Q: The target is large ribosomal subunit protein uL23, with this sequence: MKALSPYEIVQVPVYSEKADRLRETQNWYTFRVHPAANKIQIRQAVEQIFGVKVEKVRVIRMKPKPRGRMWRRGRRGSKPAWKKALVKLQAGQKIDILQV

The starting minibinder is: GEEEEKIFKKAEKLFEKIEEAMEELVEEIKDSGDDKREKYRELIEEFKQALKKVQEKMEEIKKKGKASFAESLMLFILFIRRKFKYKVKEIEDQ

Computed backbone of the complex, before any changes:
Amino acid sequence: MKALSPYEIVQVPVYSEKADRLRETQNWYTFRVHPAANKIQIRQAVEQIFGVKVEKVRVIRMKPKPRGRMWRRGRRGSKPAWKKALVKLQAGQKIDILQV
Amino acid sequence: GEEEEKIFKKAEKLFEKIEEAMEELVEEIKDSGDDKREKYRELIEEFKQALKKVQEKMEEIKKKGKASFAESLMLFILFIRRKFKYKVKEIEDQ
Repeated sequence: MKALSPYEIVQVPVYSEKADRLRETQNWYTFRVHPAANKIQIRQAVEQIFGVKVEKVRVIRMKPKPRGRMWRRGRRGSKPAWKKALVKLQAGQKIDILQV
Repeated sequence: GEEEEKIFKKAEKLFEKIEEAMEELVEEIKDSGDDKREKYRELIEEFKQALKKVQEKMEEIKKKGKASFAESLMLFILFIRRKFKYKVKEIEDQ
């Protein structure tokens, strides 16, 4: 039986205006994570991937969104459920994006 | 500002390095044994899609002219690079 690797737990950074504001103002980083991952696994994965120390993890289950057809026609349930993680780094910690 | 523009330029250079690394992997696959070739091919396809998304984000940033997204772009590219290296090593270690 294979344990989930850090890159199976943390699937991709979230790119959005809200995610940018949280990162810039509050040092919260936002990721899409494996649906089965818990806070402990997410903390460990982020710490391992980026070499940082995590202060706090919040997990938000994103429900499937109905297709926004105003719209009585069209496809139903177009966005699957997924799990979002907000990860606050300890004071003085940042992911160093200026590495060479 | 000036700092964000510098970050965006670094992101473009890192993107090019990832493309070069992937091209080298493609050439390496031509010489590899059959048992690992399919795994590398799947990895290459996964990363081609990821790089296409990066390209779209870079163009979005140029259109908006707002360099504040440059840090988010760089984070995205940094993650892709680290994931790529990890996955290649995982295949090599099998």

A: All structures and outcomes here are computed predictions about the binding interface, not measurements.

Q: What do the binder substitutions E3->L and F76->W do in the first round?

A: E3, in helix 1, has no steady target contact, while F76, in helix 3, rests on target V12. The modelled interaction is essentially unchanged, so the starting design remains the reference, the best so far and the basis for the next round. W76 still meets V12, and its larger ring seems to add nothing.

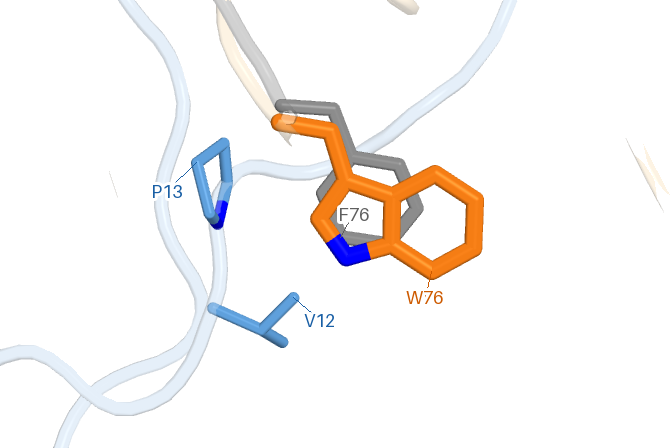
F76->W beside target V12 and P13, with the old side chain gray, the new one orange and target residues blue. Only one of the repeated predictions is pictured each time, with dashes for its possible hydrogen bonds; only those that persist from model to model count as bonds in the text.

Q: What about R82->E?

A: R82, in helix 3, lies against target Y7 and hydrogen-bonds to the backbone of target I49. The modelled interaction gets weaker, and the binder cannot be placed reliably. Glutamate is shorter and negative, and probably cannot replace either contact.

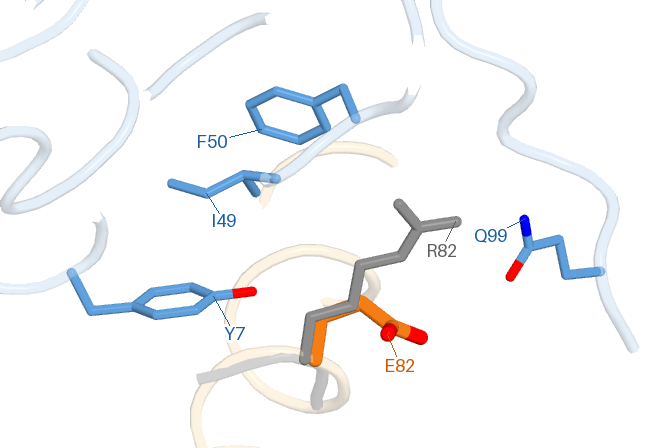
R82->E near target Y7 and I49.

Q: And L73->I with R82->P?

A: L73, in helix 3, only grazes target Y15, while R82 meets target Y7 and I49. This pair weakens the modelled interaction, leaving no dependable binding geometry. Proline may disrupt helix 3, though its effect is not isolated.

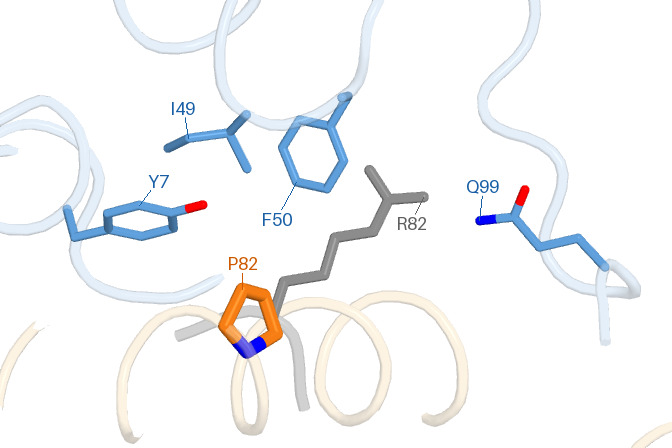
R82->P near target Y7 and I49.

Q: How do E71->Q and S72->D fare?

A: Both sit in helix 3. E71 forms a salt bridge with target R23, touches I97 and lies near the like-charged E24; S72 touches target Y15 and hydrogen-bonds to D20 and R23. The predicted interaction is weaker. Q71 trades the salt bridge for a hydrogen bond. D72 pairs with R23 but puts a negative charge beside D20, which may outweigh that gain.

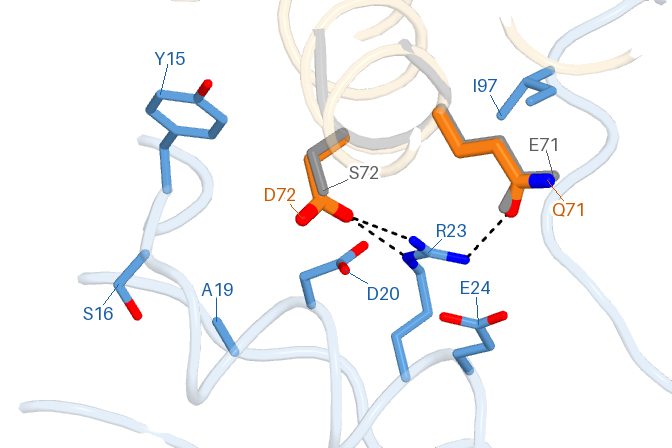
E71->Q and S72->D among target Y15, D20, R23 and E24.

Q: What happens with I61->M and L78->R?

A: I61, in helix 2, brushes target Y15, and L78, in helix 3, brushes target I95 and D96. The modelled interaction weakens, and the binder's placement becomes uncertain. Arginine may be unwelcome beside a largely nonpolar surface, but either substitution could be responsible.

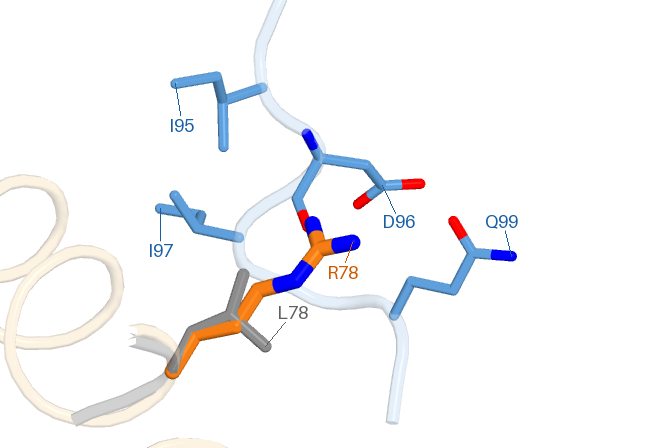
L78->R near target I95, D96 and I97.

Q: And L14->Y with V54->F?

A: Neither L14, in helix 1, nor V54, in helix 2, consistently reaches the target. The modelled interaction gets stronger, and this becomes the reference. Y14 reaches target V100, while F54 stays out of steady contact. Binder I61 settles on target Y15, and binder R82 leaves target Y7. Tyrosine plausibly extends the interface, though F54 could help indirectly.

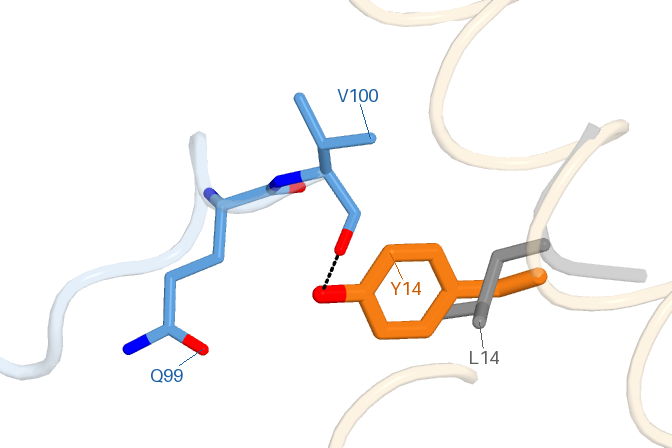
L14->Y beside target Q99 and V100.

Q: What comes of K17->E and L75->K?

A: K17, in helix 1, makes no lasting contact, whereas L75, in helix 3, nestles among target P13, Y29, F50 and I95. The modelled interaction is far weaker, with no trustworthy bound arrangement. Burying a charge in that hydrophobic pocket is the likelier cause.

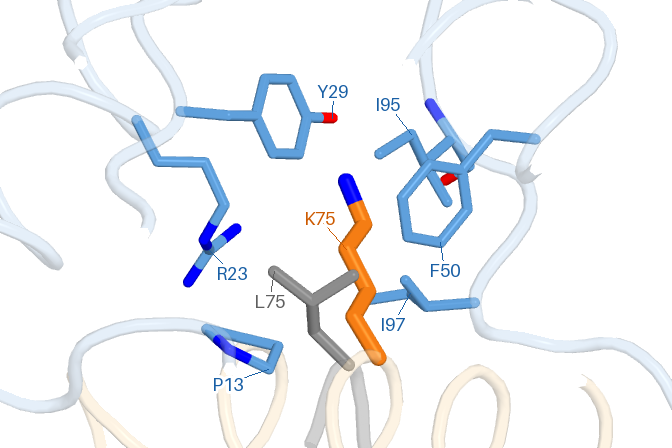
L75->K, overlaid on the earlier design's pose, among target P13, Y29, F50 and I95.

Q: What about Y14->F and E71->N?

A: Y14 touches target V100, and E71 pairs with target R23 and touches I97. Together the substitutions weaken the predicted interaction. F14 keeps V100, but N71 exchanges both partners for a hydrogen bond to target E24. That loss may be the cost, despite a new backbone hydrogen bond from binder F69 to target D20.

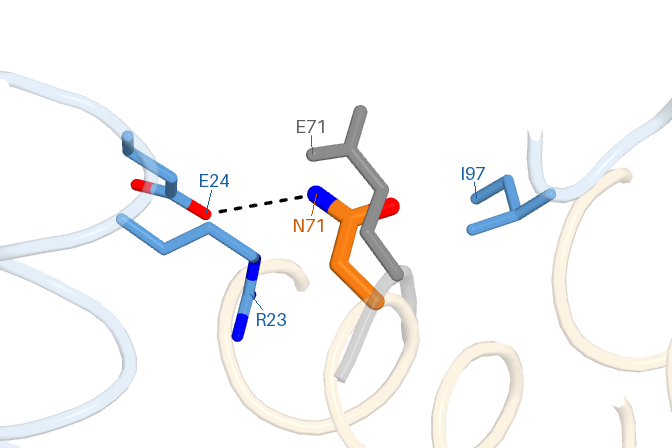
E71->N near target R23, E24 and I97.

Q: And E60->Y with Y86->H?

A: E60, in helix 2, skims target Y15, and Y86, in helix 3, covers target S5 and Y7. The modelled interaction comes out weaker. Y60 finds no steady partner and H86 keeps only Y7, which binder R82 also regains. Losing S5 may contribute, but the contacts do not settle it.

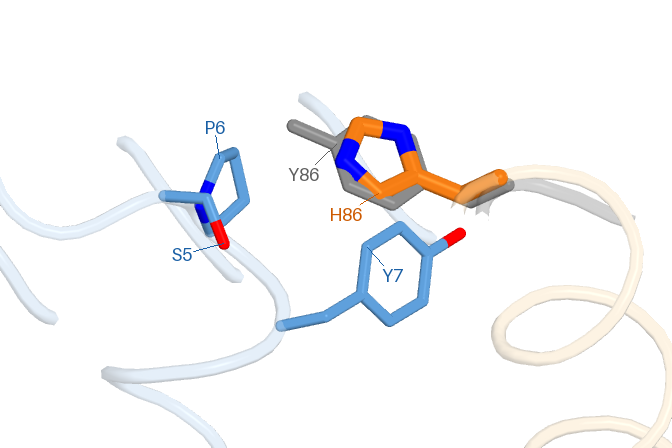
Y86->H beside target S5, P6 and Y7.

Q: What do E71->H and F79->L do?

A: E71 meets target R23 and I97, while F79, in helix 3, spreads across target Y7, V10, Q11, V12, P13, I49 and F50. The modelled interaction strengthens, making this the reference. H71 lies against R23 and I97 without a salt bridge, and L79 keeps V10, I49 and F50. Binder S72 loses its hydrogen bonds, but it and F76 now reach target P13, and binder I7 meets target I97. The smaller leucine may let the helix seat better, though neither substitution can be credited alone.

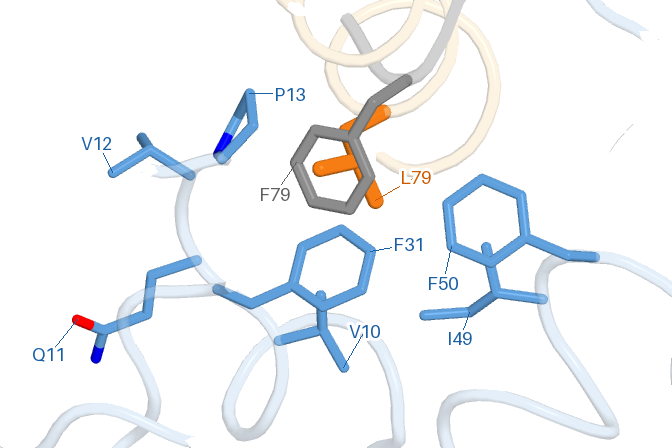
F79->L among target V10, V12, F31, I49 and F50.

Q: How about F69->Y and S72->R?

A: F69, in helix 3, lies along target Y15, S16 and E17, and S72 touches target P13 and Y15. The predicted interaction becomes much weaker. Yet Y69 keeps its partners, and R72 adds a salt bridge to target D20 and hydrogen bonds with V14 and Y15. These contacts do not explain the result; perhaps arginine is too bulky here.

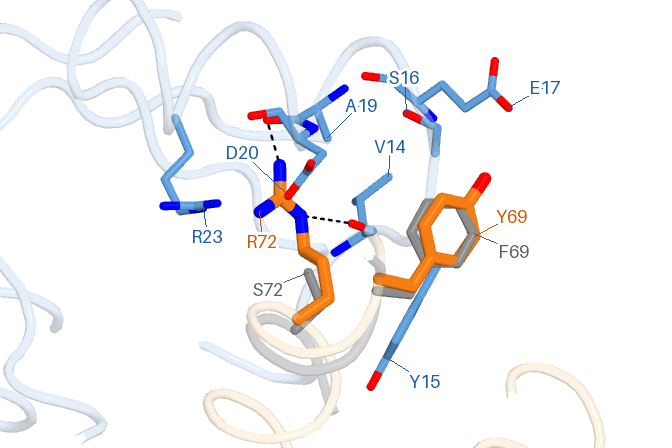
F69->Y and S72->R near target V14, Y15, E17 and D20.

Q: And F69->L with L73->I?

A: F69 spans target Y15, S16 and E17, while L73 scarcely reaches Y15. The result is a weaker modelled interaction. I73 remains marginal, and binder L69 and I61 both lose Y15, although F76 gains it. Binder K66 also loses a salt bridge to E17. Leucine probably covers Y15 less well than the ring does.

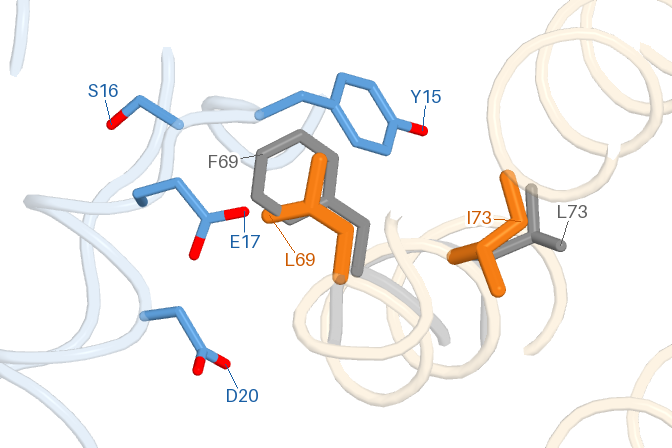
F69->L and L73->I beside target Y15, S16 and E17.

Q: What does L73->W do alone?

A: L73 has just that glancing contact with target Y15. The modelled interaction weakens sharply. W73 does press against Y15, while binder K66 loses target E17. The large ring may push this end of the interface out of position.

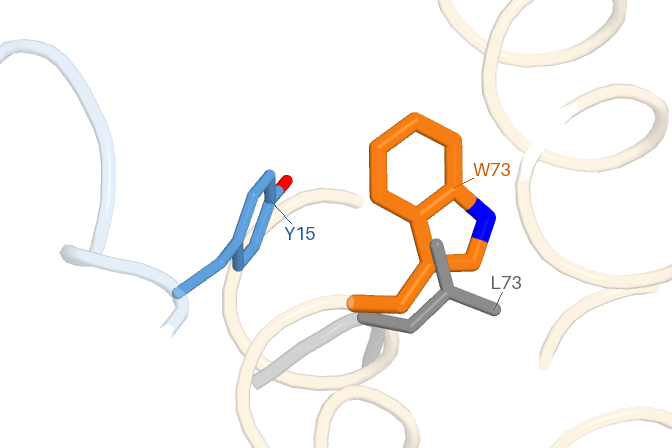
L73->W beside target Y15.

Q: And K66->H?

A: K66, in a binder loop, forms the salt bridge with target E17. The modelled interaction holds about level, and the reference stays. H66 has no steady contact, suggesting that this bridge contributes little and that its loss does not explain the previous round.

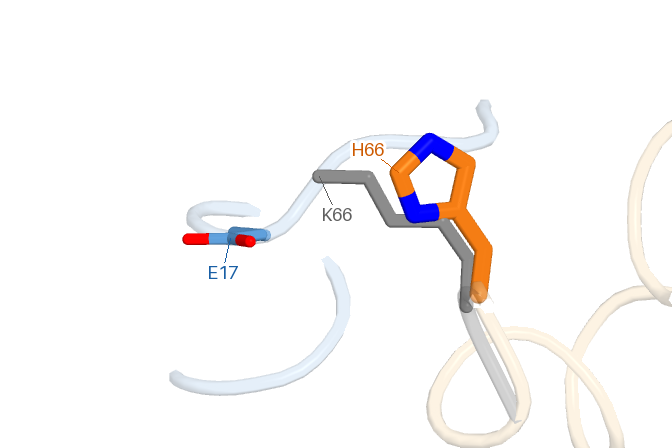
K66->H near target E17.

Q: What happens with F76->S?

A: F76 rests on target V12 and P13. The modelled interaction gets stronger, and serine is carried into the reference. S76 touches only P13, while binder S72 gains a hydrogen bond to the backbone of target V14 and K66 loses its bridge. A small side chain may let helix 3 fit more closely.

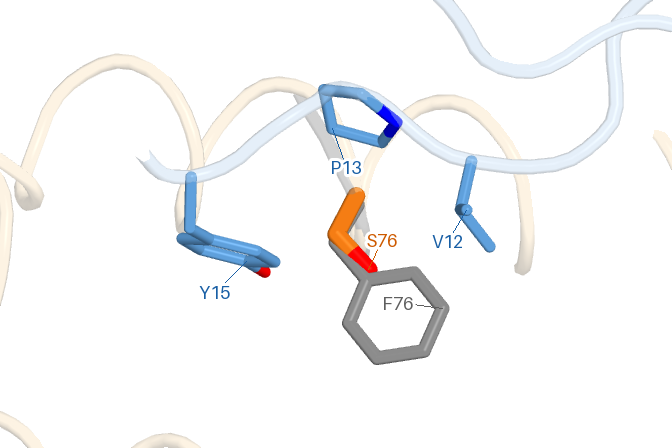
F76->S near target V12, P13 and Y15.

Q: What about H71->R and L78->S?

A: H71 now hydrogen-bonds to target R23 and leans on it and I97; L78 also touches I97. A far weaker modelled interaction follows. R71 pairs with target E24 but sits beside the positive R23, and S78 loses steady contact. Binder I7 loses I97, and binder S72 loses target P13 and V14. Charge repulsion and lost hydrophobic packing may both contribute.

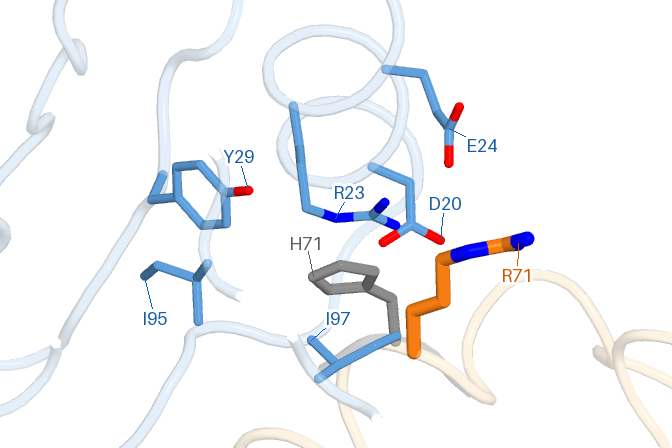
H71->R among target R23, E24 and I97.

Q: And H71->Y with S76->M?

A: H71 meets target R23 and I97, and S76 touches target P13. The predicted interaction gets weaker. Y71 swaps the hydrogen bond to R23 for ones to target Y29 and the I95 backbone, and M76 adds target Y15. However, binder S68 and S72 lose their hydrogen bonds to target E17 and V14, respectively, so the added bulk may shift the helix.

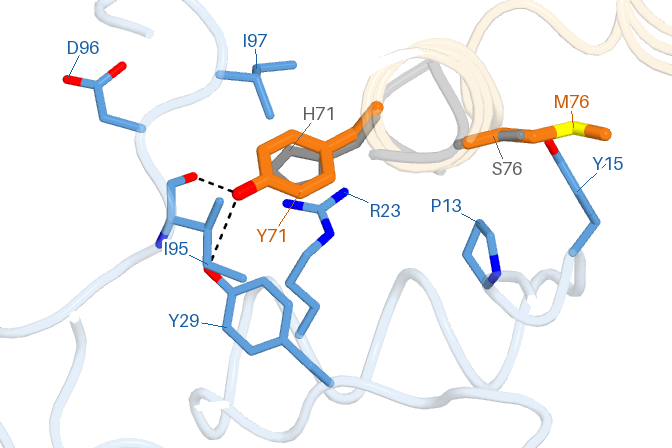
H71->Y and S76->M near target P13, Y15, R23, Y29 and I95.

Q: What do R82->Y and Y86->H do?

A: R82 touches target Y7 and hydrogen-bonds to the I49 backbone, while Y86 covers target S5 and Y7. The modelled interaction grows stronger, giving a new reference. Y82 lies against target P6, Y7 and I49, and H86 keeps Y7. Binder L78, L79 and K87 gain target F50, V12 and Y7, respectively, although binder S72 loses its bond to V14 and L75 loses I97. An aromatic ring plausibly suits this nonpolar patch. H86 also appears in an earlier, unfavorable pair, which points toward Y82 without isolating it.

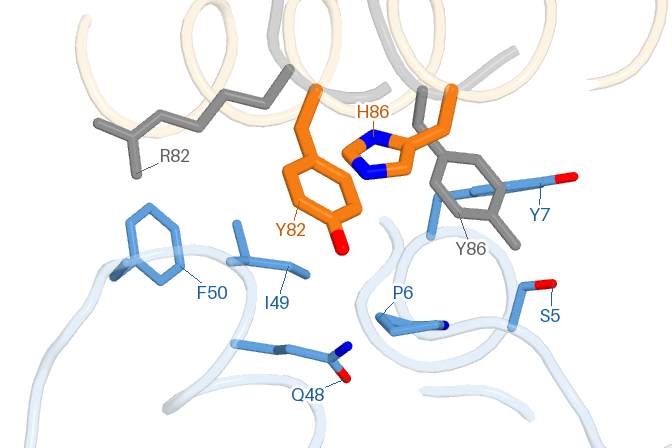
R82->Y and Y86->H beside target S5, P6, Y7 and I49.

Q: Which design is best overall?

A: This latest reference, carrying L14->Y, V54->F, E71->H, F76->S, F79->L, R82->Y and Y86->H. Its interface is confidently predicted, and its modelled interaction is far stronger than the starting design's.

Its sequence is: GEEEEKIFKKAEKYFEKIEEAMEELVEEIKDSGDDKREKYRELIEEFKQALKKFQEKMEEIKKKGKASFAHSLMLSILLIRYKFKHKVKEIEDQ

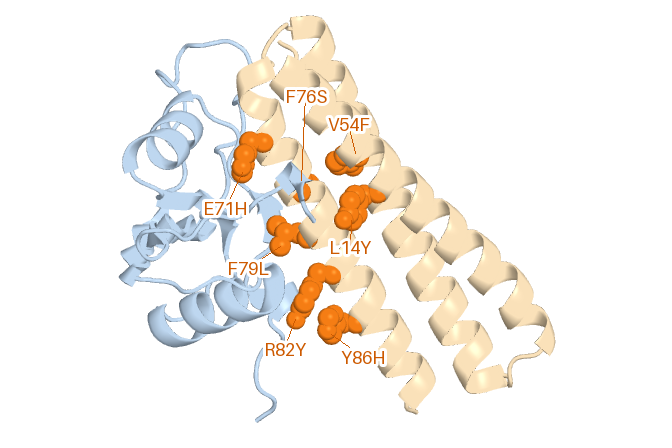
The final complex, with the target pale blue, the binder pale orange and side chains that differ from the start as orange spheres.

Q: What does this target want from a binder?

A: The predictions favor a helix with a hydrophobic center: L75 against target P13, Y29, F50 and I95, L79 against target V10, V12, F31, I49 and F50, and nonpolar M74 and L78 alongside. They favor small residues at binder positions 72 and 76, next to target P13, and phenylalanine at 69 along target Y15. Around the edges, with evidence only from paired substitutions, they favor H71 by target R23 and I97, Y82 by target P6 and Y7, and Y14 by target V100.

They disfavor tryptophan at binder position 73 and glutamate at 82. Paired substitutions also argue against charge at 72 or 75, arginine or serine at 78, arginine at 71 and proline at 82. Extra contacts from bulky side chains near target Y15 appear to be worth less than a closely seated helix.